User: The target is a bacterial DUF1902 domain-containing protein: MERIANLHIEKLPEGVYLATSEDIPGLVAQGRTVTETIEIARDVAKKLLETQAERQDQVNLANVSDSFDYPMIVGI

The starting minibinder is: SFIDFFKEMRPIFKGFFRTSIRLIKEIFPKPLSDEELERLMRRMVEGFVELLQHPDSEAVKEFKRLFKELQENEGNKEAQVEILRQMIAILLQ

The predicted pose of the binder on its target:
């Protein structure tokens, strides 16, 4: 079942992106583009959520709605 | 709790990443290609995930201690570079 975790993404002065999440404590990911950063963040989130489940100490994430808007990042 | 540990470590990892990228050219005497830097960043993130699996490990204790030293050496680039090399080594082991 898919869940929603919000990312906060900021561009550092050195030209790389940093992603964190208030929904998944401990999530930190970094990449050269927004797309790469999001992909890495997703992989990290999966691992952290699996660890939380194994330890029976899980965050509560929102379910995906039947209808929603999603900002898609595209490279041109 | 385990989640509380994750919350504790978030500012440490964020501060480490920001400082290491700022000083990356001093940490590595030979310049890294874009591909090499990307691989290094991925491996460091993997190292963070591994540290989070083991909150009571000596690696976590040492990483936290080194981060405190990093903060205490603000303005001392040579000291910070050496501290960062040790922190990176923990993440890449």
């Amino acid at each position: 079942m898919e869940r929603i975790a919000n990312l906060h993404i900021e561009k550092l002065p050195e030209g790389v992106y940093l992603a964190t999440s208030e929904d998944i404590p401990g999530l930190v990911a970094q990449g050269r583009t927004v797309t790469e950063t999001i992909e890495i963040a997703r992989d990290v989130a999966k691992k952290l959520l699996e660890t939380q489940a194994e330890r029976q100490d899980q965050v509560n994430l929102a379910n995906v709605s039947d209808s929603f808007d999603y900002p898609m990042i595209v490279g041109i | 709790s385990f989640i509380d540990f994750f919350k504790e470590m978030r500012p440490i990892f964020k501060g480490f990443f920001r400082t290491s990228i700022r000083l990356i050219k001093e940490i590595f005497p030979k310049p890294l290609s874009d591909e090499e830097l990307e691989r290094l960043m991925r491996r460091m993130v993997e190292g963070f995930v591994e540290l989070l699996q083991h909150p009571d490990s000596e690696a976590v204790k040492e990483f936290k201690r080194l981060f405190k030293e990093l903060q205490e050496n603000e303005g001392n680039k040579e000291a910070q570079v050496e501290i960062l090399r040790q922190m990176i080594a923990i993440l890449l082991q």

Where do they meet?

Expert: The binder's first helix lies across target strand residues L12, L18 and T20 and the loop from P25 to V28. Its second helix reaches target helix residues E36 and R55. All structures and binding effects here are predictions, not measurements. Each variant is compared with the working design, the best so far.

User: What does I3L do? Binder I3 only grazes target P25.

Expert: Expected binding is about the same. L3 rests against target V59 and makes a backbone hydrogen bond with D57, with no evident benefit. I3 stays.

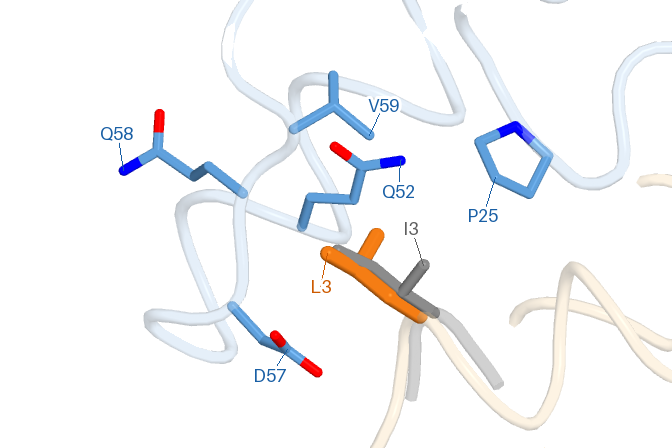
I3L, with the old side chain gray, the new one orange, and target P25, D57 and V59 blue. In every panel, a dashed line is a polar contact in that particular model; a bond that most other predictions lack is treated as absent in the text.

User: Binder K14 forms a salt bridge with target E10 and packs against L18. What about K14L?

Expert: This variant is expected to be a weaker binder. It has no reliable modelled pose, so the lost charge pair is only a possible cause.

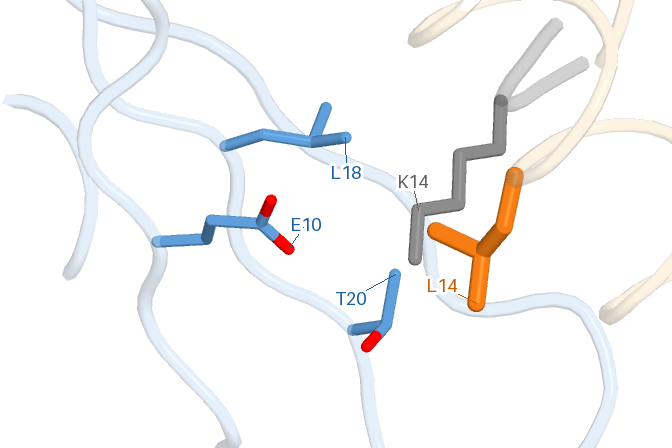
K14L beside target E10, L18 and T20.

User: And R22I, where the arginine just brushes target E14?

Expert: Predicted binding hardly changes. I22 meets target P13, but this position seems peripheral, and R22 remains.

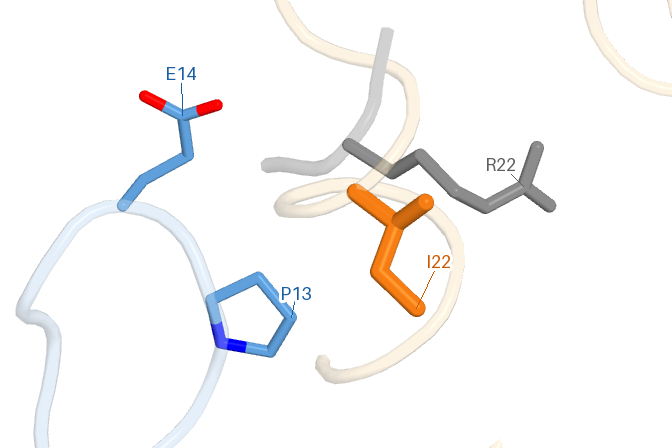
R22I beside target P13 and E14.

User: Binder Q53 has a backbone hydrogen bond with target R55. How does Q53W fare?

Expert: It is expected to bind about as well, so it is not adopted. The pose is uncertain, leaving the tryptophan's contacts unknown.

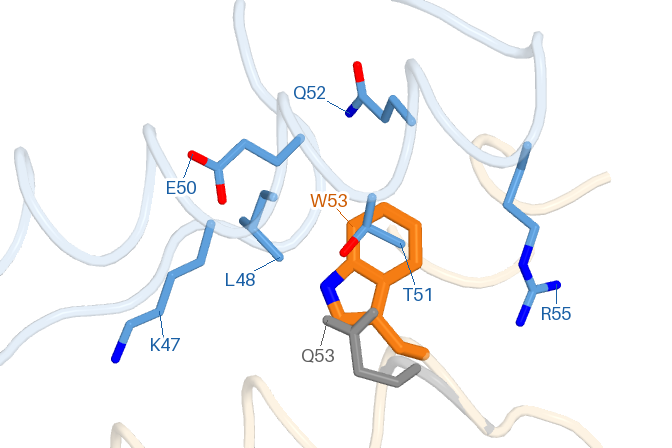
Q53W laid onto the earlier design's pose, near target K47, T51 and R55.

User: What if K14A shortens the lysine that reaches target E10 and L18?

Expert: A weaker binder is expected, again without a dependable pose. Both leucine and alanine fall short, suggesting that lysine's charge or reach matters. K14 is kept.

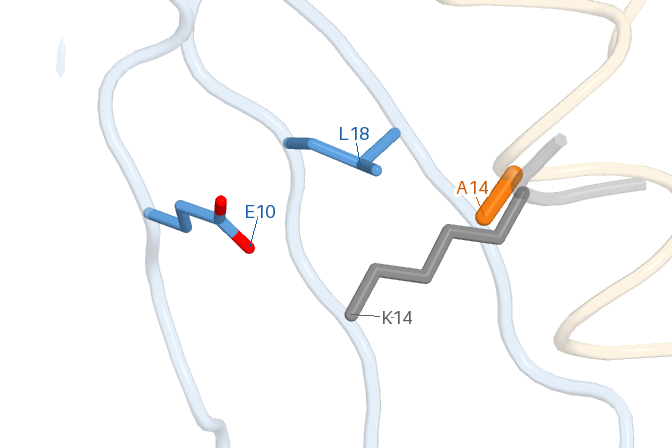
K14A beside target E10 and L18.

User: Binder E38 sits near target E36, another negative charge. What does E38R do?

Expert: Expected binding stays level, and E38 remains. R38 packs against target E36 but approaches positive R32, perhaps trading one repulsion for another. Elsewhere, binder R42 gains a salt bridge with target D43, while binder R10 and M41 gain hydrogen bonds with target S21 and Q30, respectively.

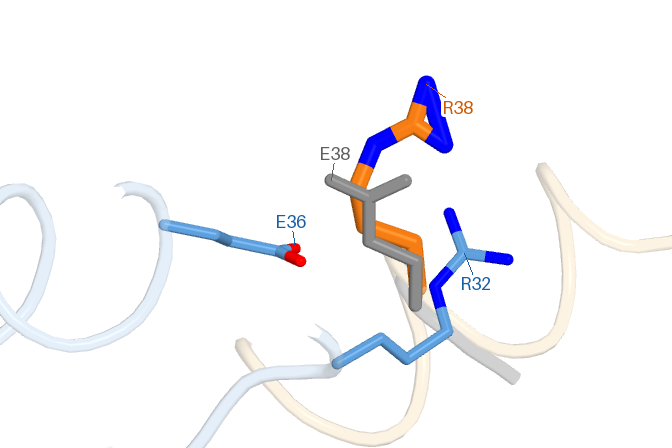
E38R beside target R32 and E36.

User: How about F17I? That binder ring makes only glancing contact with target Q30.

Expert: The variant is expected to be a comparable binder. I17 skims target L12 and Q30, and binder M41 gains a backbone hydrogen bond with that same Q30. Neither side chain seems closely engaged here, and F17 stays.

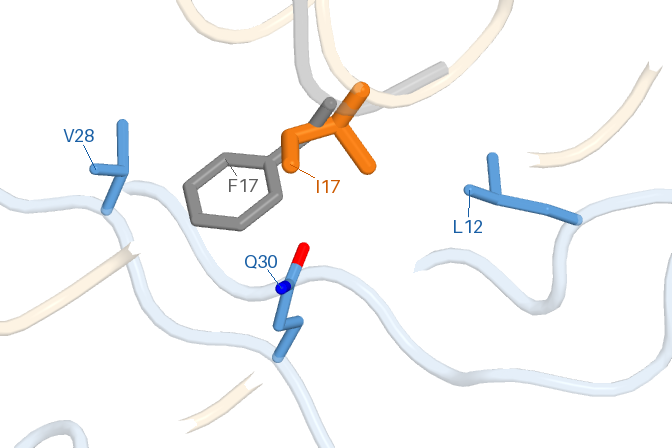
F17I beside target L12, V28 and Q30.

User: Binder R18 lies against target L12. What happens with R18W?

Expert: It is expected to give a weaker binder and is set aside. No trustworthy pose is available to explain why.

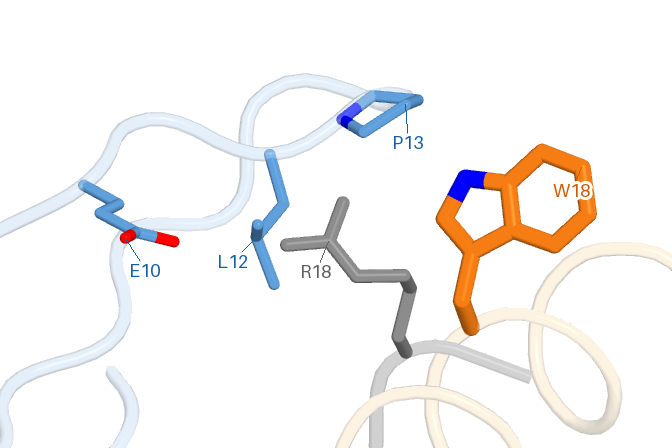
R18W beside target E10, L12 and P13.

User: And R10Q, in the first helix, where the arginine rests on target T20?

Expert: This variant is expected to be a much stronger binder and becomes the working design. Q10 packs against target G26 and hydrogen-bonds to the backbone of G26 and L27. Its shorter side chain ends in an amide that both donates and accepts hydrogen bonds, which probably suits the exposed loop backbone.

Binder F17 also gains contact with target L18, and binder E38 with target R32. Binder F6 leaves target G26, and binder K14 loses its salt bridge with target E10, so that pair appears dispensable in this setting.

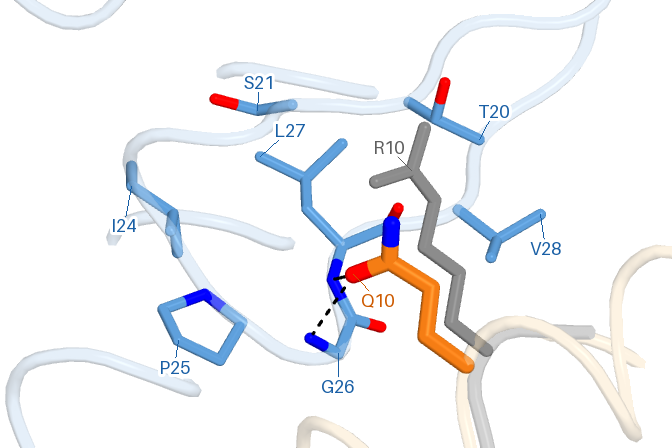
R10Q beside target T20, G26 and L27.

User: Binder F2 now packs against target T51, R55 and D57, with a backbone hydrogen bond to D57. What does F2D do?

Expert: The expectation is a weaker binder. D2 forms a salt bridge with target R55 but sits near negative D57. The new pair probably cannot make up for that repulsion and the ring's lost packing.

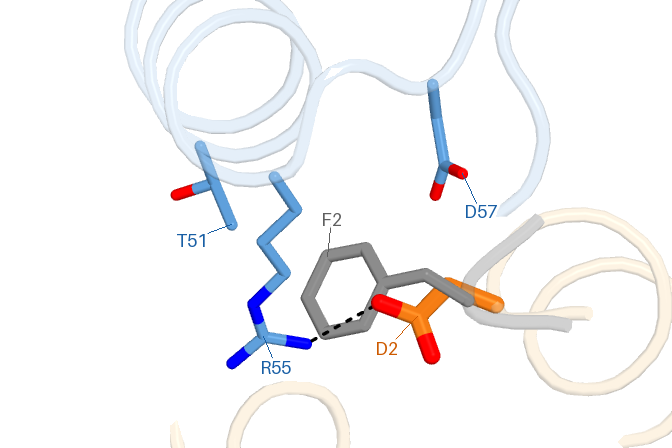
F2D beside target T51, R55 and D57.

User: And F2E, replacing the same ring with a longer acid?

Expert: That is expected to be a far weaker binder, so F2 stays. E2 touches target R55 and pairs with its charge, yet also lies near D57. Binder F6 and E38 lose contact with target L48 and R32, respectively, and binder Q53 loses a hydrogen bond to target T51. Together, the acids suggest that this patch prefers hydrophobic bulk to negative charge.

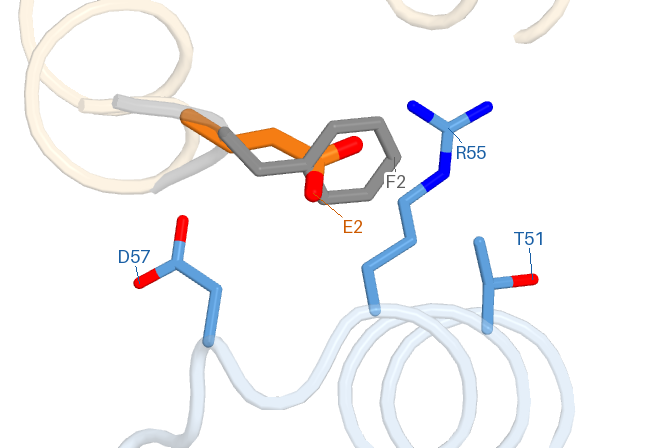
F2E beside target T51, R55 and D57.

User: Binder F6 touches target P25 and L48. What comes of F6L?

Expert: A much stronger binder is expected, and F6L joins R10Q in the working design. L6 packs against target P25 and Q52. Binder F2 also reaches target Q52, and binder P55 meets target R55. Leucine is still hydrophobic but smaller, which may let neighbouring residues settle closer to the target helix.

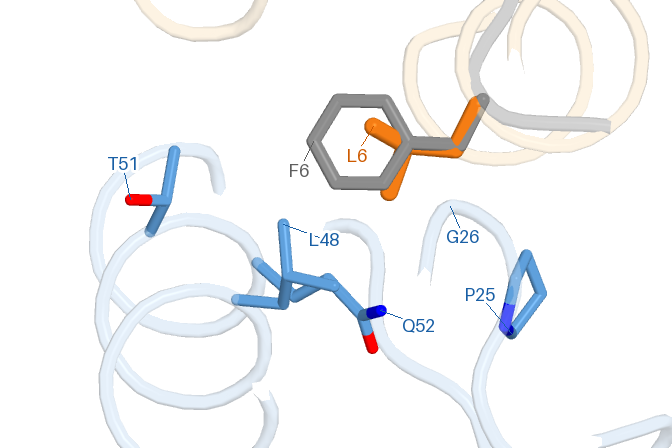
F6L beside target P25, L48 and Q52.

User: Binder R18 now has a salt bridge with target E10 and touches L12 and L18. How does R18W fare here?

Expert: Once again, it is expected to be a weaker binder. W18 lies against target L12 and P13, giving up E10 and L18. Binder K14 regains its bridge to target E10, apparently without compensating. Arginine probably fits because it offers both charge and a flexible stem for packing, and it stays.

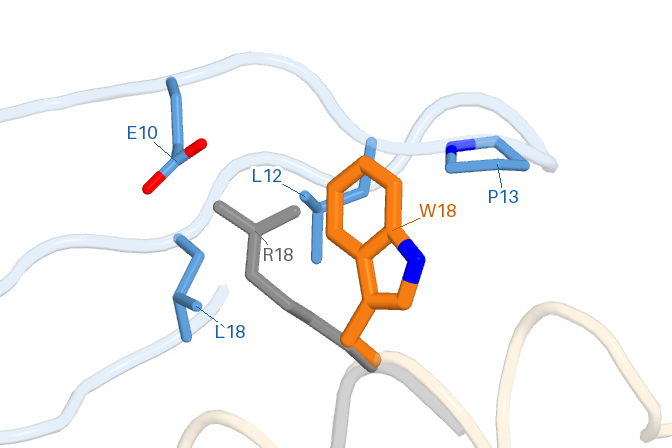
R18W beside target E10, L12, P13 and L18.

User: What about Q53M? The glutamine now touches and hydrogen-bonds to target T51, alongside its backbone bond with R55.

Expert: Little change in binding is predicted, so Q53 remains. M53 keeps the backbone bond and packs against target K47 and T51. The added packing may offset the lost hydrogen bond.

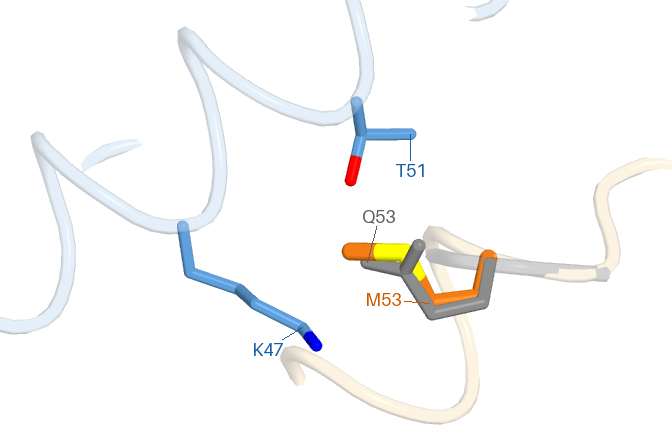
Q53M beside target K47 and T51.

User: Binder F13 sits on target V28. What does F13M change?

Expert: It is expected to be neither a stronger nor a weaker binder. M13 covers target G26 and V28, while binder I21 gains contact with target L12 and V16. Either hydrophobic side chain seems adequate, and F13 is retained.

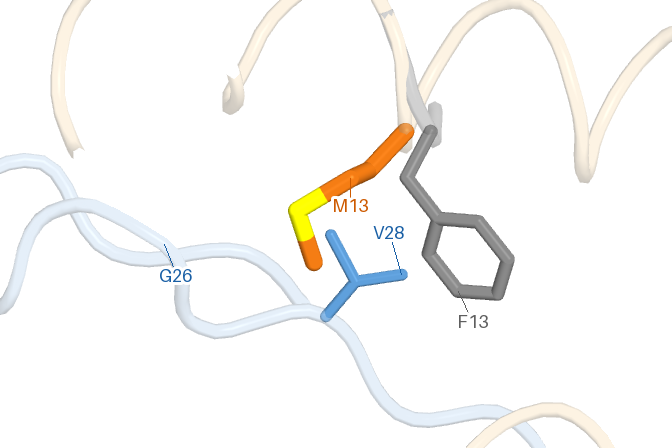
F13M beside target G26 and V28.

User: What about E38R on this working design, where the glutamate touches target R32 and remains near E36?

Expert: Here it is expected to make a stronger binder, and it is carried forward. R38 packs against target R32 and E36, despite sharing R32's charge, and binder R42 gains a salt bridge with target D43. Removing an acid near target E36 may help. However, both that removal and the bridge also occur in the earlier E38R variant, which shows no gain, so the contacts do not fully explain the difference.

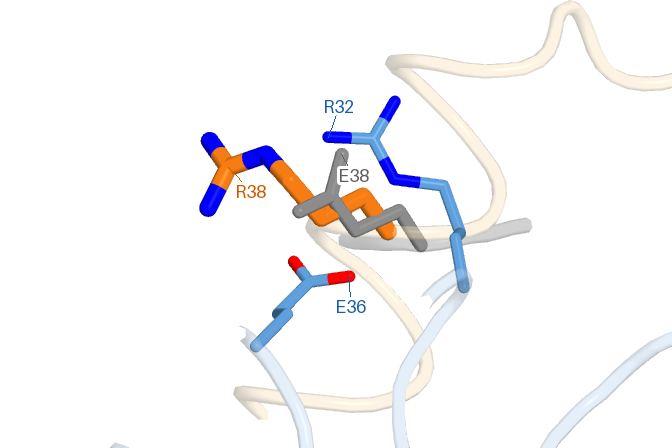
E38R beside target R32 and E36.

User: Binder Q10 now hydrogen-bonds to the backbone of target S21, G26 and L27, and rests on G26. How does Q10I do?

Expert: A far weaker binder is expected. I10 touches target T20 and G26, but its side chain cannot hydrogen-bond, which is the likely cause. Binder I3 also loses its contacts with target Q52, D57 and Q58. Gains elsewhere, including the salt bridge from binder K14 to target E10, do not appear to compensate.

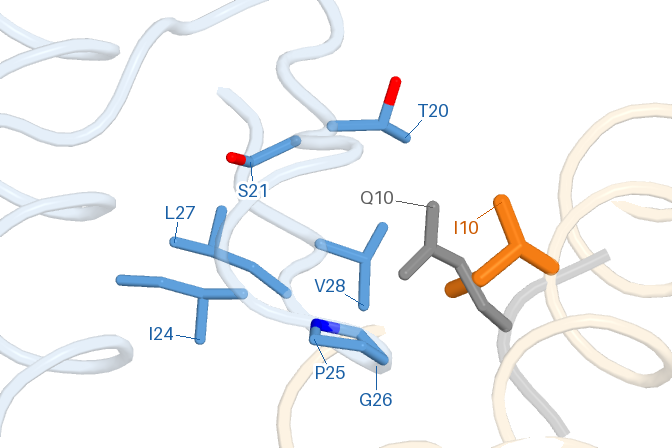
Q10I beside target T20, S21, G26 and L27.

User: And Q10W, in place of that same loop-binding glutamine?

Expert: It too is expected to be a much weaker binder. W10 rests on target T20 without the loop hydrogen bonds, and binder F17 loses contact with target L12 and V16. Arginine, isoleucine and tryptophan all trail glutamine, suggesting a need for a compact, well-placed polar group. Q10 stays.

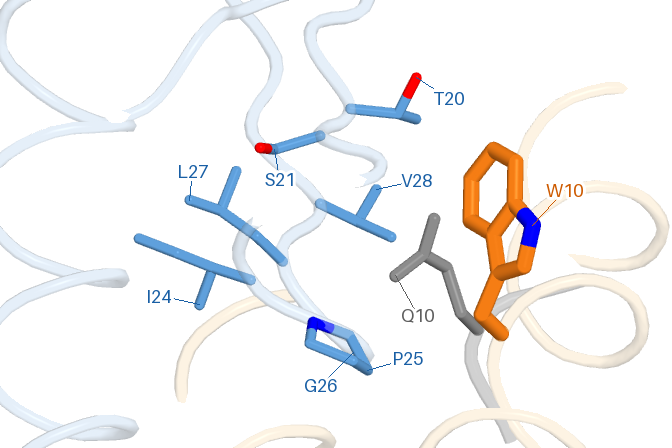
Q10W beside target T20, S21, G26 and L27.

User: Binder I3 now lies against target Q52, D57 and Q58, with a backbone hydrogen bond to D57. What does I3V do?

Expert: Expected binding is essentially unchanged, so I3 remains. V3 keeps those contacts and adds target V59. Binder Q10 gains packing against target L27, while binder R38 loses it against target E36. A backbone bond needs no particular side chain, which may explain the tolerance for valine and, earlier, leucine.

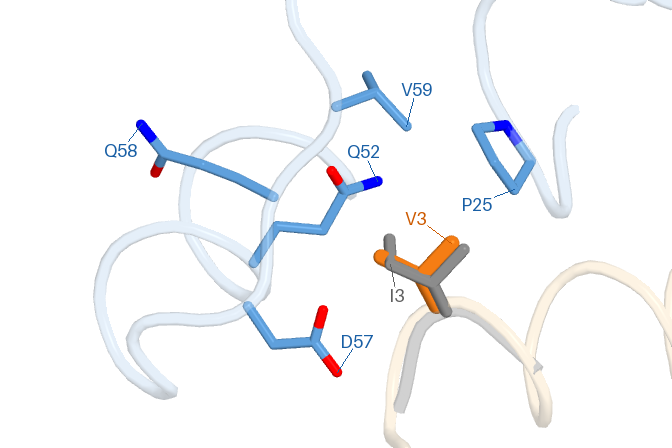
I3V beside target Q52, D57, Q58 and V59.

User: Which design comes out best overall?

Expert: The one carrying F6L, R10Q and E38R. It is expected to be a much stronger binder than the start, and its interface is predicted with confidence.

Its sequence is: SFIDFLKEMQPIFKGFFRTSIRLIKEIFPKPLSDEELRRLMRRMVEGFVELLQHPDSEAVKEFKRLFKELQENEGNKEAQVEILRQMIAILLQ

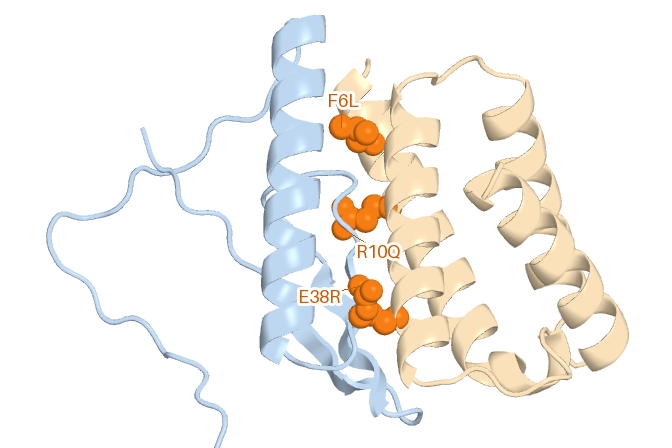
The whole final complex, with the target pale blue, the binder pale orange and the side chains that differ from the start as orange spheres.

User: What does this target want from a binder?

Expert: The predictions most clearly favor glutamine at binder position 10, bonding to the backbone of target S21, G26 and L27, and leucine over phenylalanine at position 6, against target P25 and Q52. They also favor keeping the ring of binder F2 against target T51 and R55, and the long, positive binder K14 and R18 near target E10 and L18.

In the second helix, arginine is favored at position 38 once L6 and Q10 are present. The modelled interface also has binder F17 and M41 on target V16 and Q30, and binder R42 paired with target D43, though no variant changes M41 or R42. Binder positions 3, 13, 22 and 53 tolerate the mutations tried.

The predictions argue against acids at binder position 2, arginine or hydrophobic replacements at 10, leucine or alanine at 14, and tryptophan at 18.